# A helical minibinder against archaeal ribosomal protein L6

Here is our target, the archaeal 50S ribosomal protein L6: MLKIEIPEQVEVKVSSGMFEVKGPKGSVIRKFSARNVKISVSGKEVLVESDNVLEGTFIAHLRNMFKGVTAGYVRKMRAVHLHFPITLEVKGNEILIKNFIGEKAARHVKIAKGTKATVDKIGVTIEGADKDAVGQTVANIRTAIKIKQRDPRVFQDGVYEIIEE

And here is our starting binder, 75 residues long: PSPRERRRIQRRIRRLERRMDRLFRELMRVLRMIARAERRGASKEVMDYLNRAREEIQEEGLKTFKRILELDAMQ

The site combines a target strand carrying R78 and V80, the loop from H81 to P85, a stretch from R153 to Y160, and the tail from I162 to E165. The binder meets it with helix 1 and helix 2. As we go, residues numbered above 75 belong to the target, and the rest to the binder.

Every structure and every change in binding here is computed, and none is measured. Each variant is made from the best design so far, the incumbent, and compared with it.

## The rim of the site

We begin with R to N at position 39, on helix 1. Between the incumbent and this variant, the prediction has no preference. R39 forms a salt bridge with the target's E164, and asparagine offers a hydrogen bond instead. R36 loses touch with E164, while Q58 gains a hydrogen bond to the H81 backbone and L62 reaches F84. The charge pair seems replaceable, and the incumbent stays.

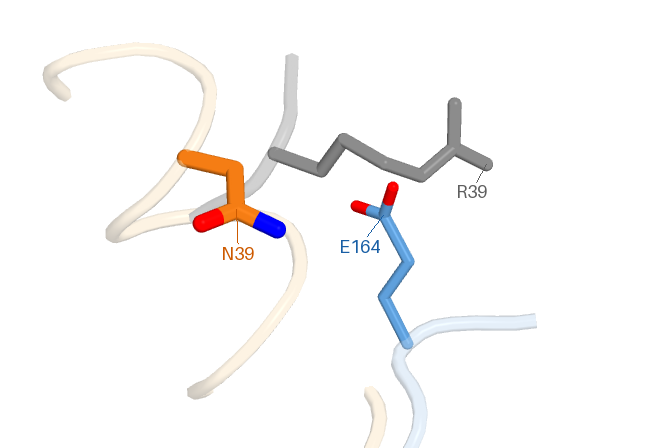
R to N at position 39 beside the target's E164, with the old side chain gray, the new one orange and target residues blue. Each close-up shows one of several predicted models, with close polar atoms joined by dashes; the text goes by what most predictions agree on, which may be fewer bonds.

Now take Q to Y at position 58, on helix 2. This variant is predicted to bind far less tightly. The glutamine only brushes A79, H81 and L82, yet with tyrosine the binder cannot be placed reliably. Perhaps a rigid ring is too bulky so near the target's backbone. We keep Q58.

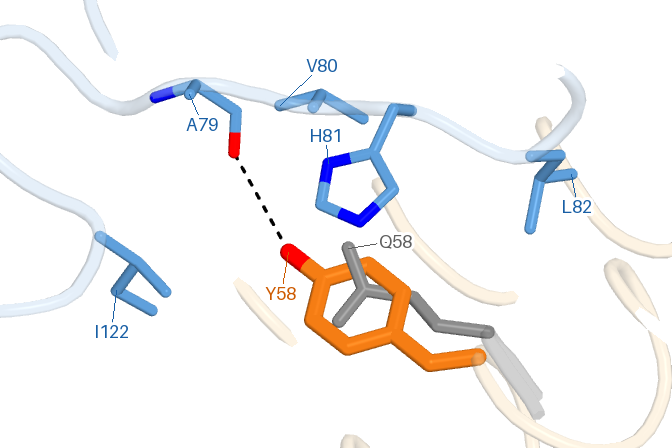
Q to Y at position 58, with the target's A79, V80, H81 and L82.

If the binder takes on L to R at position 69, further along helix 2, its engagement will likely be enhanced. The leucine has no consistent partner, and the arginine just grazes F84. So faint a contact hardly explains the gain, but R69 goes into the incumbent.

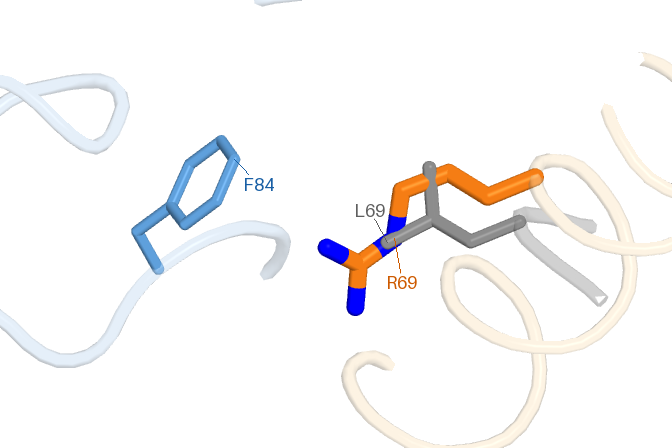
L to R at position 69, near the target's F84.

## Around the target's V80 to P85

Next comes F to N at position 24, on helix 1. In predicted binding, this variant is severely impaired. F24 lies against V80, L82 and Q156, and with asparagine no trustworthy complex emerges. A small amide is presumably a poor cover for those greasy valine and leucine side chains. F24 stays.

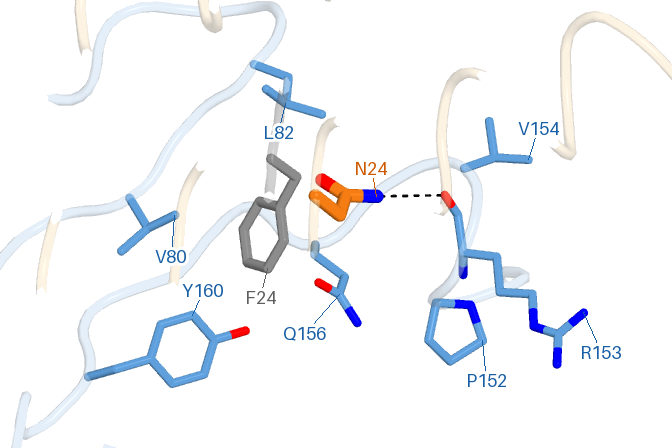
F to N at position 24, with target residues including V80, L82 and Q156.

Making R to M at position 32 together with Q to Y at position 58 is computed to be highly unfavorable for binding. In the incumbent, R32 rests on I162 and I163, while Q58 leans on H81 and hydrogen-bonds to its backbone. The variant has no dependable placement. Tyrosine alone has already done comparable damage, so we learn little about the methionine, and we keep neither.

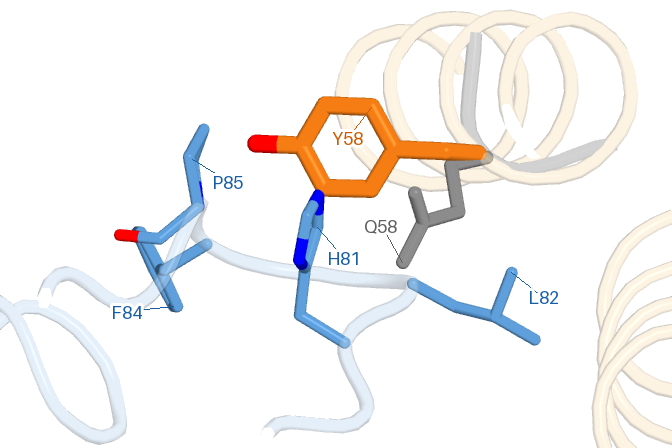
Q to Y at position 58, with the variant laid onto the earlier design's pose beside the target's H81, L82, F84 and P85.

Try L to M at position 62, on helix 2. Of the two designs, the better predicted binder is the variant. Both residues make a backbone-to-backbone hydrogen bond with L82. Leucine touches H83, F84 and P85, whereas methionine keeps only P85 among them. Its flexible, unbranched chain may sit more comfortably against the loop, though the contacts alone don't account for the gain. We carry M62 forward.

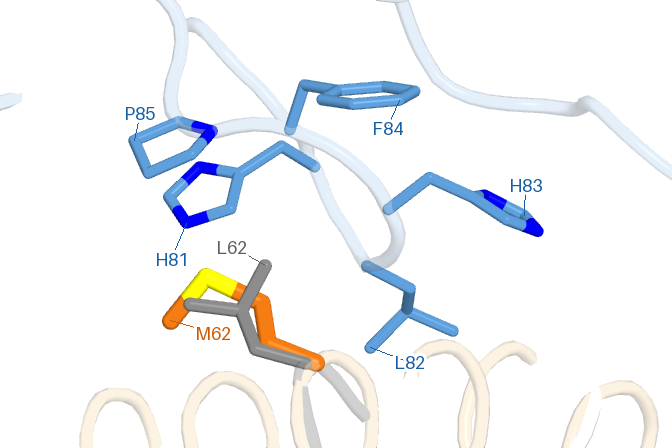
L to M at position 62, along the target's loop from H81 to P85.

Now we pair R to L at position 32 with F to L at position 65. This variant is expected to bind much less tightly. Residue 32 trades I162 and I163 for E164, and residue 65 keeps H83 and F155 but loses F84. Elsewhere, M62 gives up both P85 and its backbone bond to L82. E17 and M20 meet V154, with E17 close to the like charge of D151. The binder appears to shift in its seat, and we cannot say which replacement is responsible. Both are dropped.

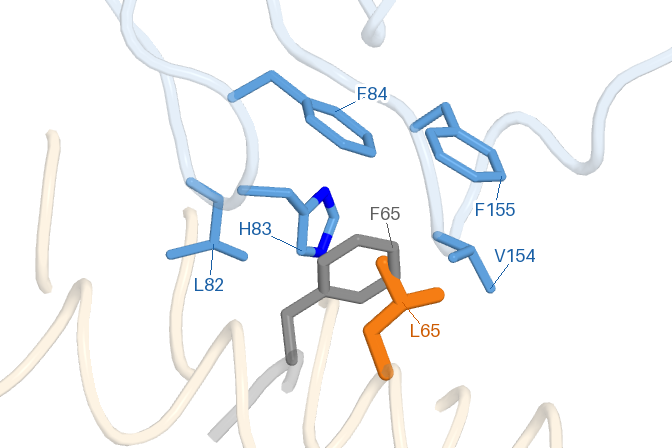
F to L at position 65, with the target's L82, H83, F84, V154 and F155.

## Helix 1, along the target's strand and tail

With E to R at position 38, engagement will likely be greatly impaired. E38 forms a salt bridge with the target's R78, and the arginine variant has no convincing fit. A long, positive side chain facing another arginine plausibly brings both repulsion and crowding. The incumbent stands.

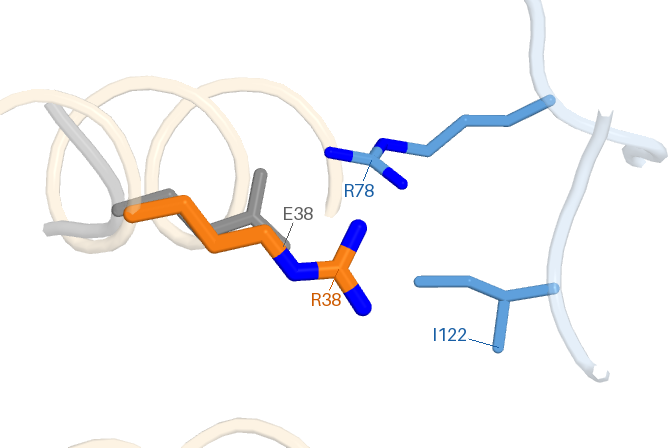
E to R at position 38, with the variant laid onto the earlier design's pose near the target's R78 and I122.

What about E to F at position 38? Modelled binding is again far worse. The salt bridge to R78 is no longer possible, and the placement is once more uncertain. Phenylalanine is neutral, so repulsion cannot explain both results. Bulk may matter, although these variants don't separate it from the loss of the acid. E38 remains.

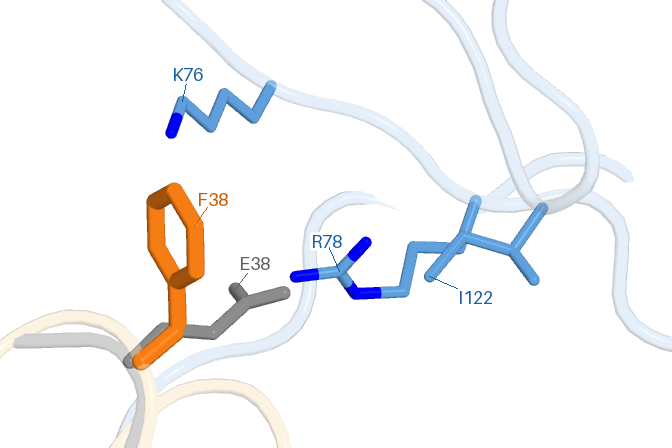
E to F at position 38, with the variant laid onto the earlier design's pose near the target's K76, R78 and I122.

R to Q at position 36 is predicted to be unfavorable for binding. The arginine only skims E164, and the glutamine actually settles against it, so the contacts don't explain the loss. One possibility is that a positive charge helps near the acidic tail even without a close pairing. We keep R36.

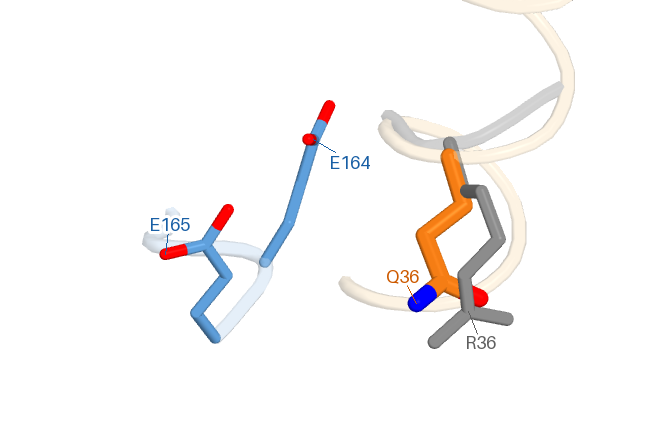
R to Q at position 36, beside the target's E164 and E165.

Next is L to F at position 27. Of the two designs, the incumbent is by far the better predicted binder. L27 nestles against V80 and L82, and phenylalanine leaves the binder without a credible position. Both side chains are hydrophobic, so I read this as a matter of size and shape. L27 stays.

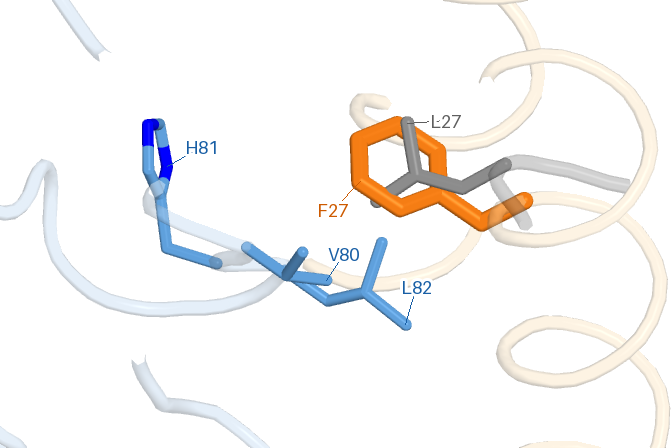
L to F at position 27, facing the target's V80, H81 and L82.

## The target's H83 and R153 loops

Consider F to S at position 65, on helix 2. This variant is predicted to bind more tightly than the incumbent. The phenylalanine touches H83, F84 and F155. Serine stays against H83 and hydrogen-bonds to it, and R69 now lies properly against F84. A small hydroxyl may suit the histidine while leaving room for that neighbor. S65 joins the incumbent.

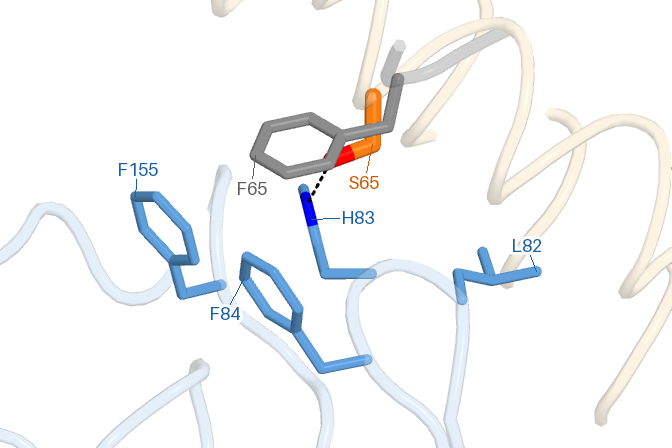
F to S at position 65, with the target's L82, H83, F84 and F155.

If the binder takes on D to L at position 21 and A to P at position 35, its engagement will likely be preserved. D21 brushes R153 and Q156, and leucine rests on R153. A35 brushes I162 and E164, and proline rests on E164. L31 also reaches R78, and R36 reaches E165. Proline tends to strain a helix, so a cost could be masking a benefit, but we cannot separate the replacements. Neither is retained.

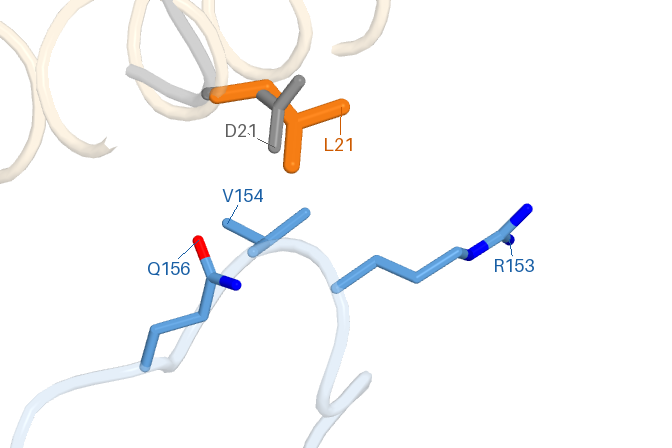
D to L at position 21, near the target's R153, V154 and Q156.

Now E to Q at position 17, on helix 1. Predicted binding is essentially unchanged. The glutamate lies against V154, while the glutamine only grazes R153, and R54 on helix 2 picks up I122. Neither the charge nor the V154 contact seems decisive here, and E17 remains.

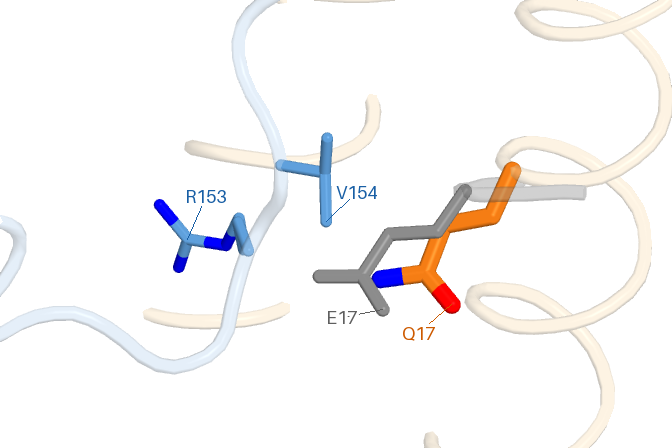
E to Q at position 17, beside the target's R153 and V154.

S to D at position 65 is computed to be strongly unfavorable for binding. Aspartate touches H83 and hydrogen-bonds to it just as serine does, so the contacts offer no explanation. My inference is that a carboxylate pays too much to shed its water against this loop. We keep the serine.

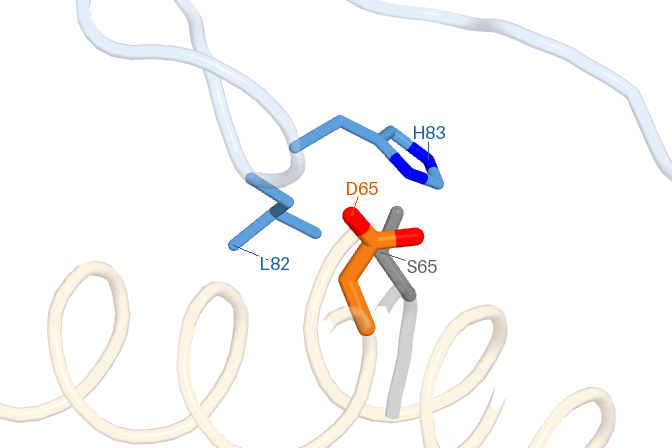
S to D at position 65, with the target's L82 and H83.

## The target's L82 to F84 and their neighbors

Take M to A at position 20, on helix 1. The incumbent is the better predicted binder, by a wide margin. Methionine covers L82 and H83, whereas alanine scarcely reaches L82. F24 gains contact with V80, but that apparently cannot make up for the surface left bare. M20 stays.

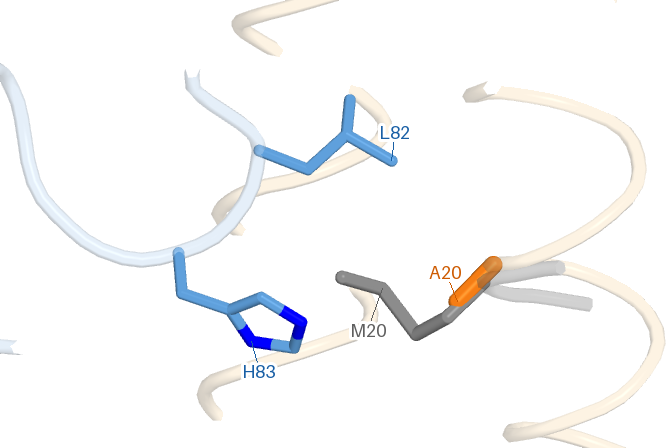
M to A at position 20, facing the target's L82 and H83.

With R to A at position 69, the variant is expected to bind about as tightly as the incumbent. Arginine rests on F84, and alanine has no lasting partner. In this background, then, both the contact and the charge look dispensable, and the earlier gain over leucine remains unexplained. The incumbent keeps R69.

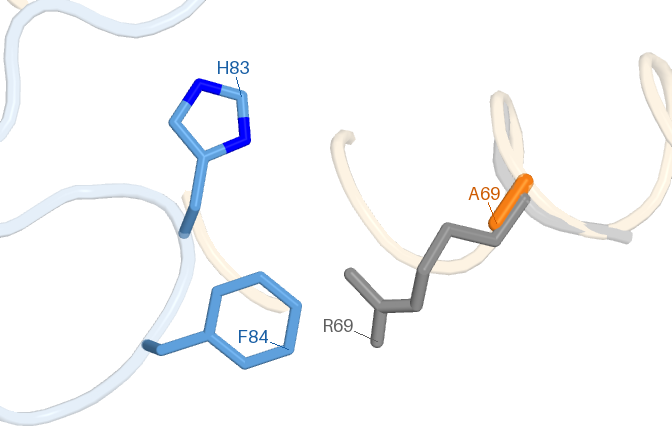
R to A at position 69, near the target's H83 and F84.

If we instead make R to F at position 69, engagement will likely be preserved. The ring keeps the arginine's contact with F84 and adds F155. Aromatic partners are a natural match, yet they bring no predicted benefit, which suggests a tolerant position at the edge of the site. Again R69 stays.

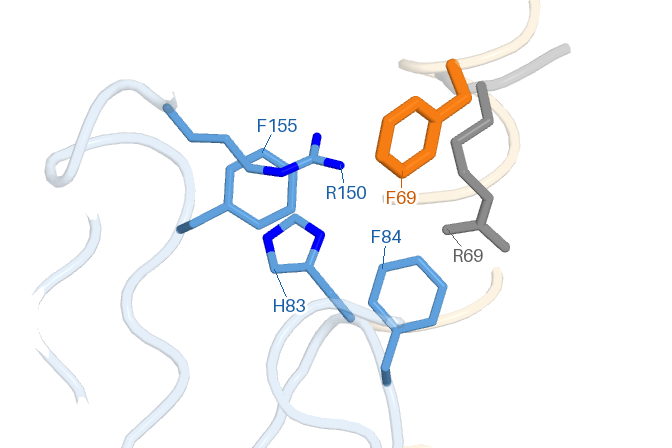
R to F at position 69, with the target's H83, F84, R150 and F155.

Now combine M to F at position 20 with E to L at position 38. Modelled binding is improved. Phenylalanine keeps the methionine's hold on L82 and H83 and extends to V154. E38 by now only brushes R78, and leucine makes no persistent contact, while L31 comes to lie against R78. Fuller coverage at position 20 would fit what we saw with alanine, but neither replacement is tested alone, so the credit stays with the pair. Both enter the incumbent.

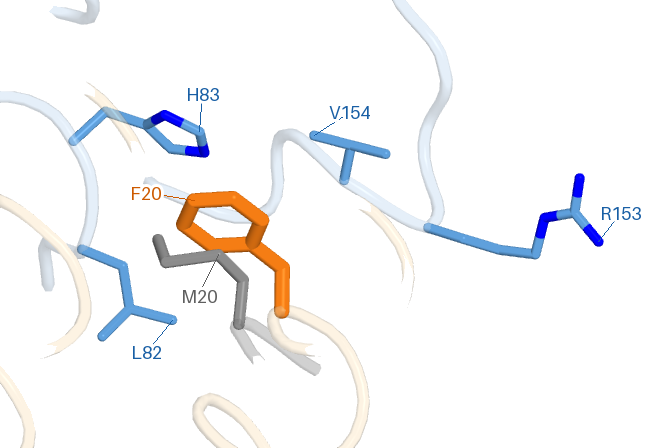
M to F at position 20, with the target's L82, H83, R153 and V154.

## What this target wants

That brings us to our best design overall: PSPRERRRIQRRIRRLERRFDRLFRELMRVLRMIARALRRGASKEVMDYLNRAREEIQEEGMKTSKRIRELDAMQ

It differs from the start by F20, L38, M62, S65 and R69. It is predicted to bind far better than the starting design, and its modelled interface is confident.

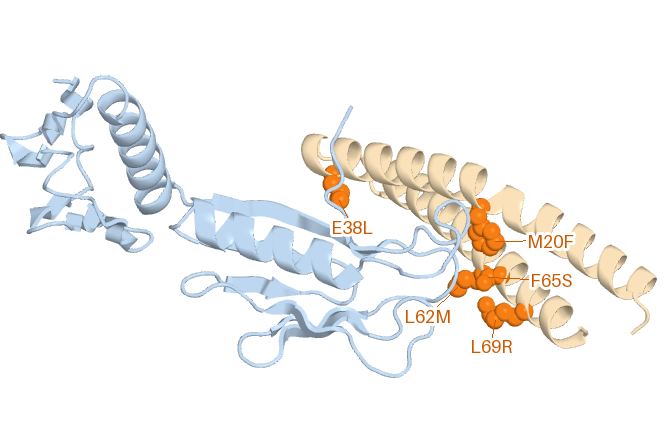
The whole final complex, with the target pale blue, the binder pale orange and the side chains that differ from the start as orange spheres.

The predictions favor a hydrophobic face on helix 1 over the target's V80, L82 and I162. That means a large nonpolar residue at binder position 20, phenylalanine at 24 and leucine at 27. L23, M28 and L31 complete that face, though none is varied here. Avoid alanine at 20, asparagine at 24 and phenylalanine at 27.

On helix 2, the predictions favor a close fit to the loop from H81 to P85. Glutamine at 58 hydrogen-bonds to H81, methionine at 62 meets P85 while its backbone pairs with L82, and a small, neutral serine at 65 hydrogen-bonds to H83. Avoid tyrosine at 58 and aspartate at 65.

Toward the acidic tail, they favor arginine over glutamine at 36. R32 pairs with E165 in the final model, but it is never replaced on its own. Facing R78, position 38 accepts leucine, at least alongside F20, while arginine and phenylalanine are strongly disfavored. Positions 17, 39 and 69 appear more forgiving. Throughout, the predictions favor side chains of the right size and polarity, and extra contact alone does not ensure a predicted gain.